Engineer: The target is the ORF1-like protein from the Pseudomonas syringae group.

Target sequence: MAWSPFHPRMALMERPVARRRDREGSLAAEDYETRRLFLTTQCCDFYADALVKNAFDLLIDRLAKDYKMPELPVKQHEHEVYCFDFKEVSIKIYQDAFKWVYFLSDIGVVDTLDSHTCQRLLRLNEFNLSTPFFTVGLTEKNGGVVHTRIPFPHLDNVEMRRVVEALLNVSGEVKKPLGLSDSPV

Starting minibinder: PSPEERRRRRGRREAIVLFRQILRAFANGQPQLAAAIVNNMSEDQLDGLEDLFDNPGDLQAAAAQ

Predicted structure:
């Protein structure tokens, strides 16, 4: 793909001296300007390394393409939270540091939280054999969420779409008993 | 805590904020801005930034915001 003007290649060409020798000699050059140049270079190198797409990032790129969504912004963090905004629900997808990929949808704020509504929320988590099993919960601010997690090795491009489609369907069904079917996210 | 310890703590907190700004400047295609931020950092802030790079877990935590 085309290089960003702010990738490691651009930063390396902006360094005025032979970098490997200067890095090894930087301990002897504790000059005001050398210290700052070295730290700027370290920040640039950190940024560039964090932007290398991993296998999870590539699955996300394909998912966005399958839904004909705009190209995702340049990666800014080693572990991104990817957001997909559908008409009725927003979905967040995130890989943790080890082996889990989390799928989460925001279904809207539950305004009336009486015992009746709480019982409905609990019953939405009734045991079933769905694959994956989705959990329905509330955030601290009573935002309704539907979520699941899947081991990364179980995911490929086909399974990514299947899980997202299942999450969209469940999110729509969960919104009905909570009175959220016509609410924008 | 001693006045020196309070100064070191402030420098570190400020370095974390500045580090995020430096990363944002790179993300926005502004490497001269990133360099200018570093060039304007105080010695206490530079000490804090160096401490981040000496502690990889802290560095990643600072970047994750």
């Amino acid at each position: 793909m085309a290089w960003s003007p702010f990738h490691p290649r651009m930063a390396l060409m902006e360094r005025p001296v032979a970098r490997r020798r200067d890095r090894e000699g930087s301990l002897a050059a504790e000059d005001y300007e050398t210290r700052r140049l070295f730290l700027t270079t370290q920040c640039c190198d950190f940024y560039a390394d964090a932007l290398v797409k991993n296998a999870f990032d590539l699955l996300i790129d394909r998912l966005a393409k399958d839904y004909k969504m705009p190209e995702l912004p340049v990666k800014q963090h080693e572990h991104e939270v990817y957001c997909f905004d559908f008409k009725e629900v927003s979905i967040k997808i995130y890989q943790d540091a080890f082996k889990w990929v989390y799928f989460l949808s925001d279904i809207g704020v539950v305004d009336t939280l009486d015992s009746h509504t709480c019982q409905r929320l609990l019953r939405l988590n009734e045991f079933n054999l769905s694959t994956p099993f989705f959990t329905v919960g509330l955030t601290e601010k009573n935002g309704g969420v539907v979520h699941t997690r899947i081991p990364f090795p179980h995911l490929d491009n086909v399974e990514m779409r299947r899980v997202v489609e299942a999450l969209l369907n469940v999110s729509g069904e969960v919104k009905k008993p909570l009175g959220l079917s016509d609410s924008p996210v | 805590p001693s006045p020196e310890e309070r100064r070191r703590r402030r420098g570190r907190r400020e370095a974390i904020v500045l580090f995020r700004q430096i990363l944002r400047a790179f993300a926005n295609g502004q490497p001269q801005l990133a360099a200018a931020i570093v060039n304007n950092m105080s010695e206490d802030q530079l000490d804090g930034l160096e401490d981040l790079f000496d502690n990889p877990g802290d560095l990643q935590a600072a970047a994750a915001q």

Analyst: Every structure and outcome here is a prediction, with no binding measurements involved.

Engineer: What does L to M at position 46 do? The binder's L46, in its third helix, rests against the target's R35, R36 and L39.

Analyst: It is expected to help, and becomes the running best. Methionine keeps those contacts and adds target Y32, probably through its longer, flexible side chain. Nearby, binder E43 trades its salt bridge with target R35 for packing and a hydrogen bond with Y32.

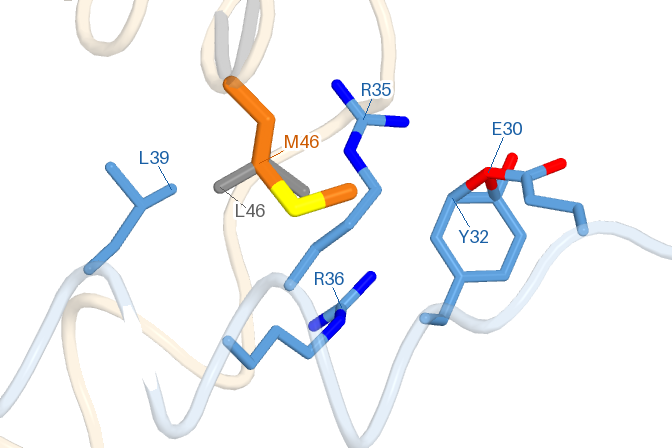
L to M at position 46, with the old side chain gray, the new one orange, and target Y32, R35, R36 and L39 blue. Dashes in these pictures mark polar contacts in a single prediction; the text follows the consensus of the predictions, so the two can differ.

Engineer: And E to M at position 50? The glutamate forms a salt bridge with target R35 and touches L39.

Analyst: That is expected to hurt, so E50 stays. Methionine lies against target F38 and L39, but the added nonpolar contact apparently cannot repay the lost charge pair.

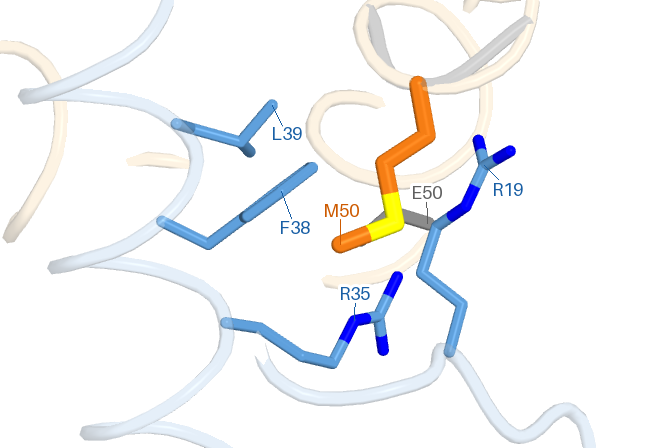
E to M at position 50, beside target R35, F38 and L39.

Engineer: In the binder's fourth helix, Q60 touches target F46. What about Q to F at position 60?

Analyst: This variant is expected to be a much stronger binder and becomes the running best. The ring meets target F46, A50, N54, A55 and L58, a largely nonpolar patch that likely suits it better than a polar amide. The pose also shifts: binder F53 gains packing with target F46 and a backbone hydrogen bond to N157, while binder D54 forms a salt bridge with target R62.

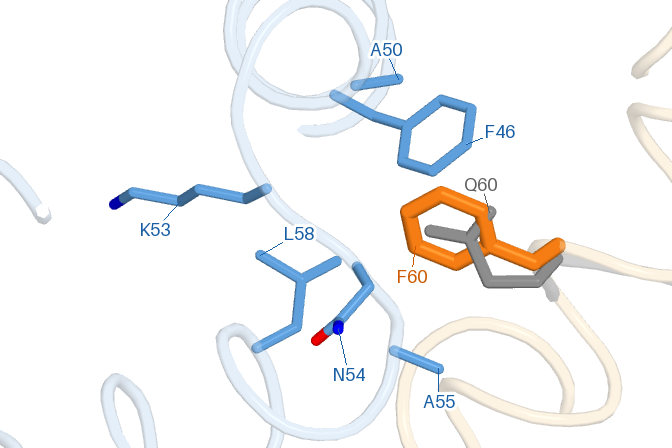
Q to F at position 60, among target F46, A50, N54, A55 and L58.

Engineer: How about L to M at position 23, in the first helix? The leucine sits against target F46 and Y47.

Analyst: It is expected to hurt badly, and L23 stays. No reliable bound arrangement emerges, so the new contacts are unknown. Leucine's branched shape may fit these aromatic rings better than a flexible methionine.

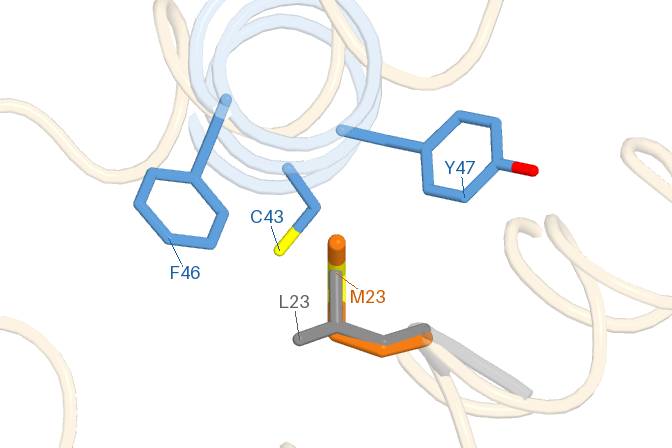
L to M at position 23, near target C43, F46 and Y47.

Engineer: Suppose F to V at position 26 comes with D to E at position 54. Binder F26 touches target C43, C44 and Y47, while binder D54 pairs with target R62 and shares a backbone hydrogen bond with N157.

Analyst: Together they are expected to help, and both join the running best. Valine retains target C44 and Y47 but gives up C43. Glutamate keeps both of aspartate's interactions and adds a hydrogen bond to target N157. Its longer reach may be useful, though neither mutation can be credited alone.

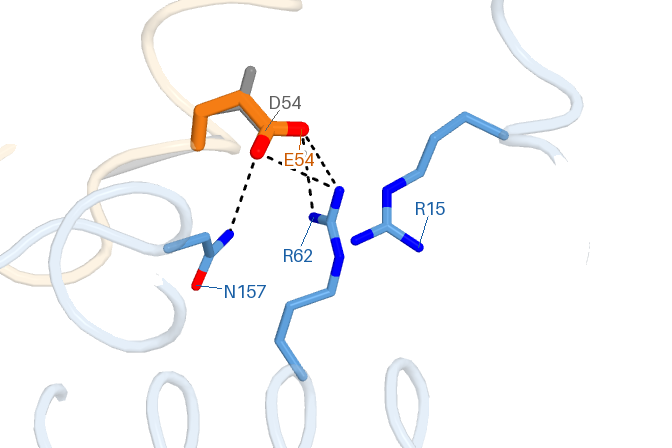
D to E at position 54, with target R15, R62 and N157.

Engineer: What about E to S at position 43 with F to M at position 60? Binder E43 packs and hydrogen-bonds with target Y32, and binder F60 covers target F46, A50, N54, A55 and L58.

Analyst: This is expected to be a weaker binder, so neither is kept. Serine only grazes target Y32 and R35, and methionine holds most of its patch but loses L58. Either loss could account for the decline.

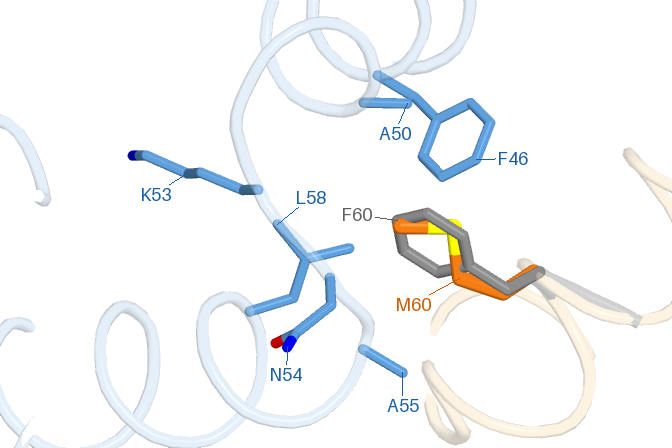
F to M at position 60, among target F46, A50, N54, A55 and L58.

Engineer: Take D to W at position 47 with F to L at position 53, both in the third helix. The aspartate forms a salt bridge with target R35, and the phenylalanine lies on target Q42, C43 and F46.

Analyst: The pair is expected to hurt greatly, and the running best stands. The binder cannot be placed with confidence. Tryptophan removes a negative charge and leucine offers less surface than the ring, so either or both may be responsible.

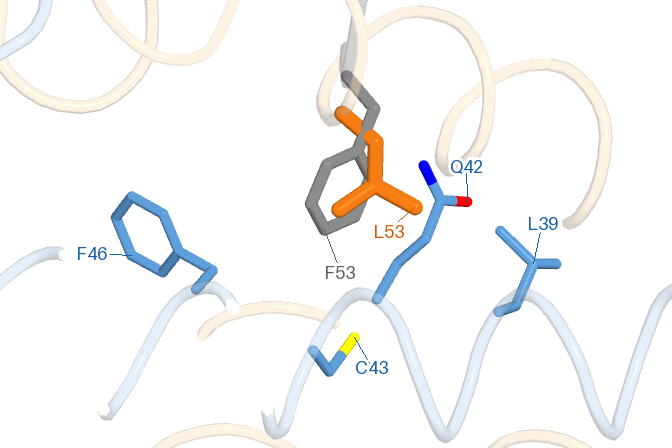
F to L at position 53, beside target L39, Q42, C43 and F46.

Engineer: What if F to L at position 53 comes instead with E to D at position 43? The ring has those same partners, and the glutamate holds target Y32.

Analyst: That is expected to be a far weaker binder, again without a dependable pose, and is dropped. Suspicion falls on the shared loss of binder F53, but no variant isolates it, and aspartate may also be too short to reach target Y32.

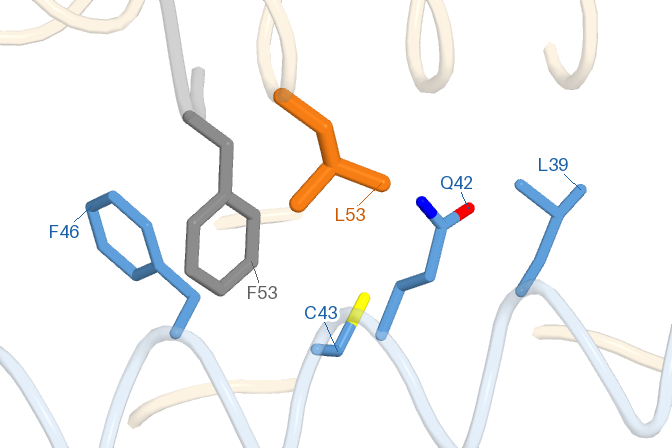
F to L at position 53, with target L39, Q42, C43 and F46.

Engineer: How does E to Y at position 54 fare? The glutamate has its salt bridge to target R62 and hydrogen bonds to N157.

Analyst: It is expected to hurt severely, so E54 remains. Tyrosine keeps the backbone bond with target N157 and hydrogen-bonds to R19, but loses the salt bridge and the additional N157 bond. Binder E43 also lets go of target Y32. A negative charge beside target R62 seems important, and both aspartate and glutamate supply one.

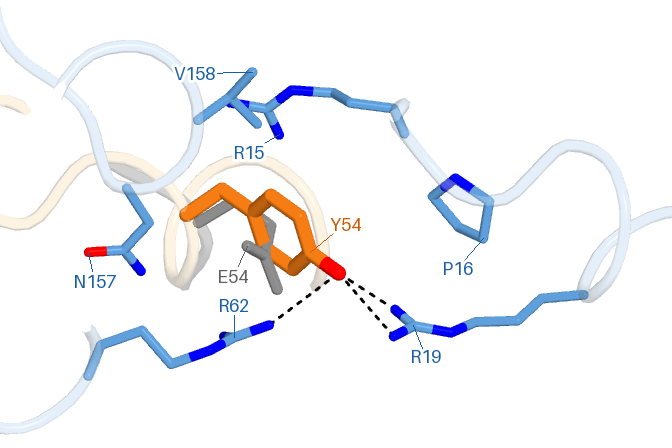
E to Y at position 54, near target R19, R62 and N157.

Engineer: Consider V to F at position 38 with G to L at position 57. The valine, in the second helix, contacts target R36 and T40, with a backbone hydrogen bond to R36. The glycine, in the fourth, just brushes target A55 and F152.

Analyst: The variant is expected to be much weaker and is set aside. It has no trustworthy bound structure. Both mutations add bulk, so crowding is plausible at either site.

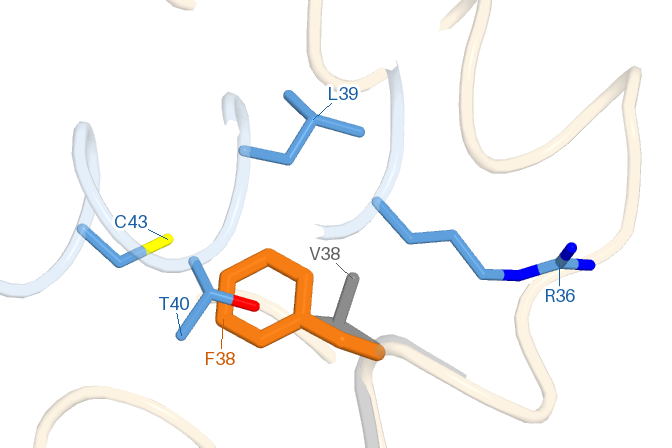
V to F at position 38, beside target R36, L39, T40 and C43.

Engineer: And A to H at position 27 with N to D at position 39? The alanine touches target Y47, and the asparagine leans on target R36 and makes a backbone hydrogen bond to it.

Analyst: These are expected to make little difference, so the running best is unchanged. Histidine keeps the Y47 contact and adds a hydrogen bond, while aspartate keeps only the backbone bond to R36. Binder V26 also loses target C44. The gains and losses may cancel.

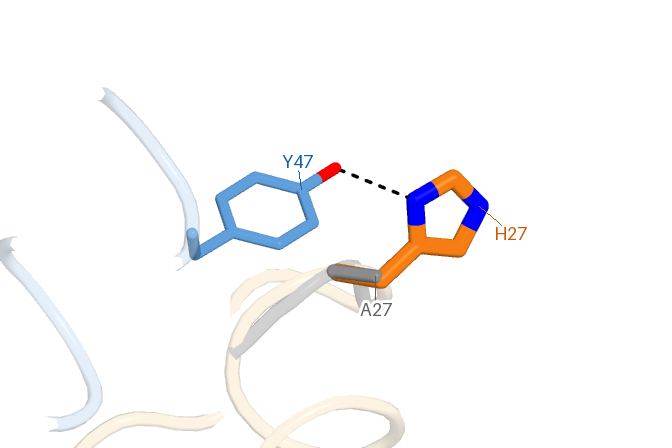
A to H at position 27, next to target Y47.

Engineer: What happens with P to F at position 56? This proline starts the fourth helix and nestles against target A55, L58 and L59.

Analyst: It is expected to hurt a great deal, and P56 stays. The binder's placement becomes uncertain. Proline may both shape the start of the helix and fit a space too tight for phenylalanine.

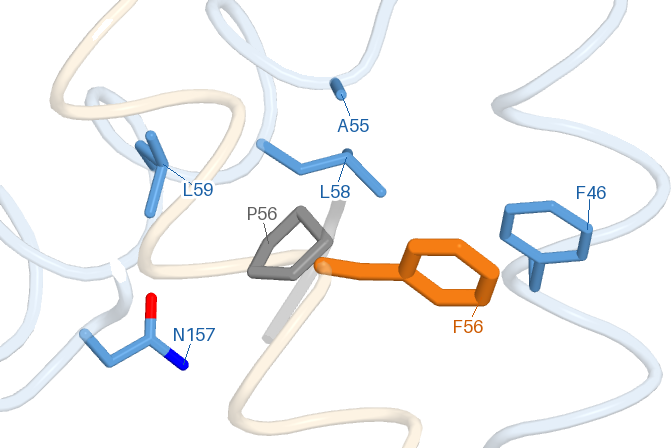
P to F at position 56, near target A55, L58 and L59.

Engineer: How about F to E at position 60, where the ring contacts target F46, A50, N54, A55 and L58?

Analyst: This is expected to be a far weaker binder and is not kept. No convincing complex is predicted, probably because burying a charge against this mostly nonpolar patch is costly.

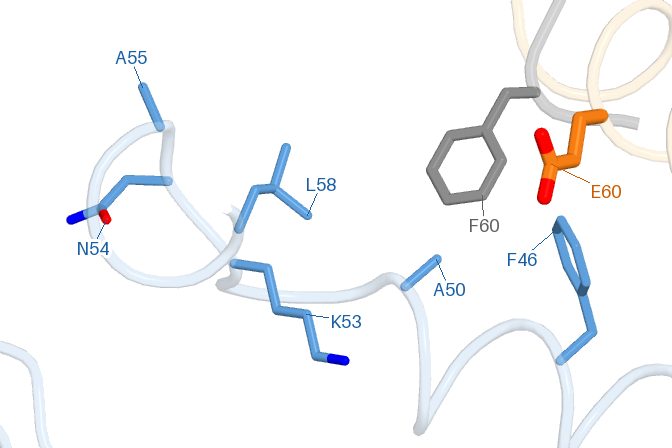
F to E at position 60, among target F46, A50, N54, A55 and L58.

Engineer: What of I to E at position 22 with A to V at position 27? These first-helix residues touch target C43 and Y47, respectively.

Analyst: They are expected to hurt sharply, and neither carries forward. There is no reliable pose to inspect. Glutamate puts a charge at a nonpolar contact, while valine adds bulk and favors helices less than alanine, so either could contribute.

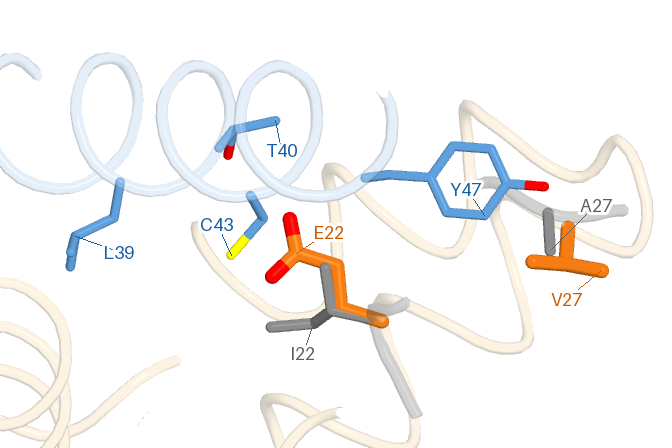
I to E at position 22 and A to V at position 27, with target C43 and Y47.

Engineer: And F to R at position 60, replacing the ring on the patch around target F46 and L58?

Analyst: That is expected to be a much weaker binder, so F60 stays. The bound arrangement is again unresolved. With glutamine, glutamate and arginine all faring far worse than phenylalanine, the patch appears to prefer a hydrophobic side chain to a polar one or either charge.

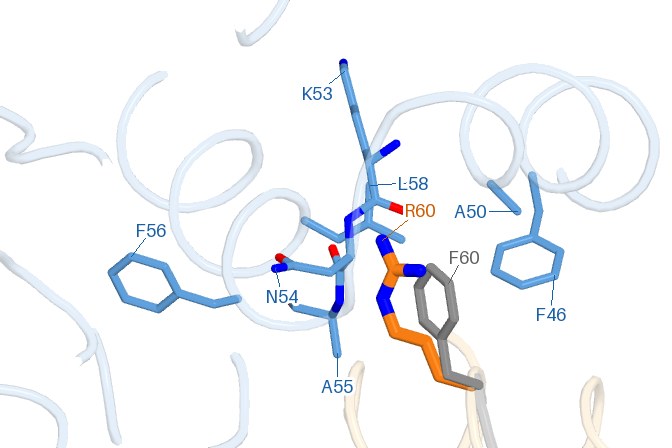
F to R at position 60, among target F46, A50, N54, A55 and L58.

Engineer: The binder's L59, in the fourth helix, also rests on target F46. What does L to H at position 59 do?

Analyst: It is expected to hurt heavily, and the leucine is retained. The prediction settles on no clear pose. Histidine's polar ring is probably a poor substitute in the nonpolar cluster around target F46.

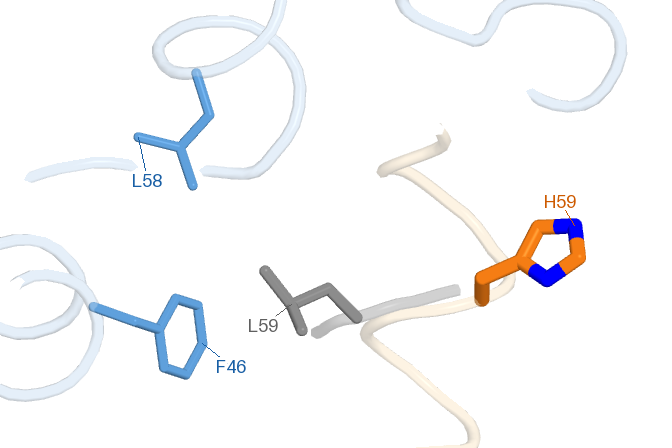
L to H at position 59, beside target F46 and L58.

Engineer: Which design is best overall?

Analyst: It combines F to V at position 26, L to M at position 46, D to E at position 54 and Q to F at position 60. It is expected to be a much stronger binder than the start, and its interface is predicted with confidence.

Final sequence: PSPEERRRRRGRREAIVLFRQILRAVANGQPQLAAAIVNNMSEDQMDGLEDLFENPGDLFAAAAQ

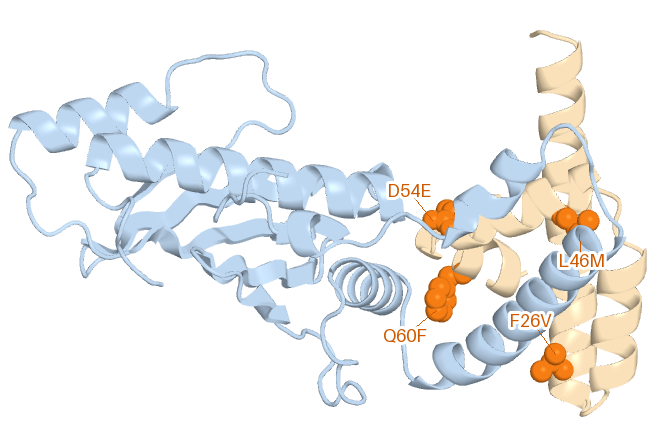
The whole final complex, with the target pale blue, the binder pale orange and side chains that differ from the start as orange spheres.

Engineer: What does this target want from a binder?

Analyst: The predictions favor a hydrophobic center covering target C43, F46 and Y47 and extending to A55 and L58. The clearest preference is for phenylalanine at binder position 60. Single mutations also support leucine at 23 and 59 and proline at 56, while the case for phenylalanine at 53 rests on paired mutations. Binder F19, I22, V26, A27 and A63 complete this surface.

Around it, they favor acidic side chains facing arginines: binder E54 at target R62, and binder E50 and, less certainly, D47 at target R35. Binder M46 and E43 engage target Y32, and backbone hydrogen bonds hold target R36 and N157.

They argue against putting charged or polar groups in the center, trading the salt bridges at binder positions 50 and 54 for neutral contacts, and assuming that any hydrophobic residue will do, since shape appears to matter at positions 23 and 56.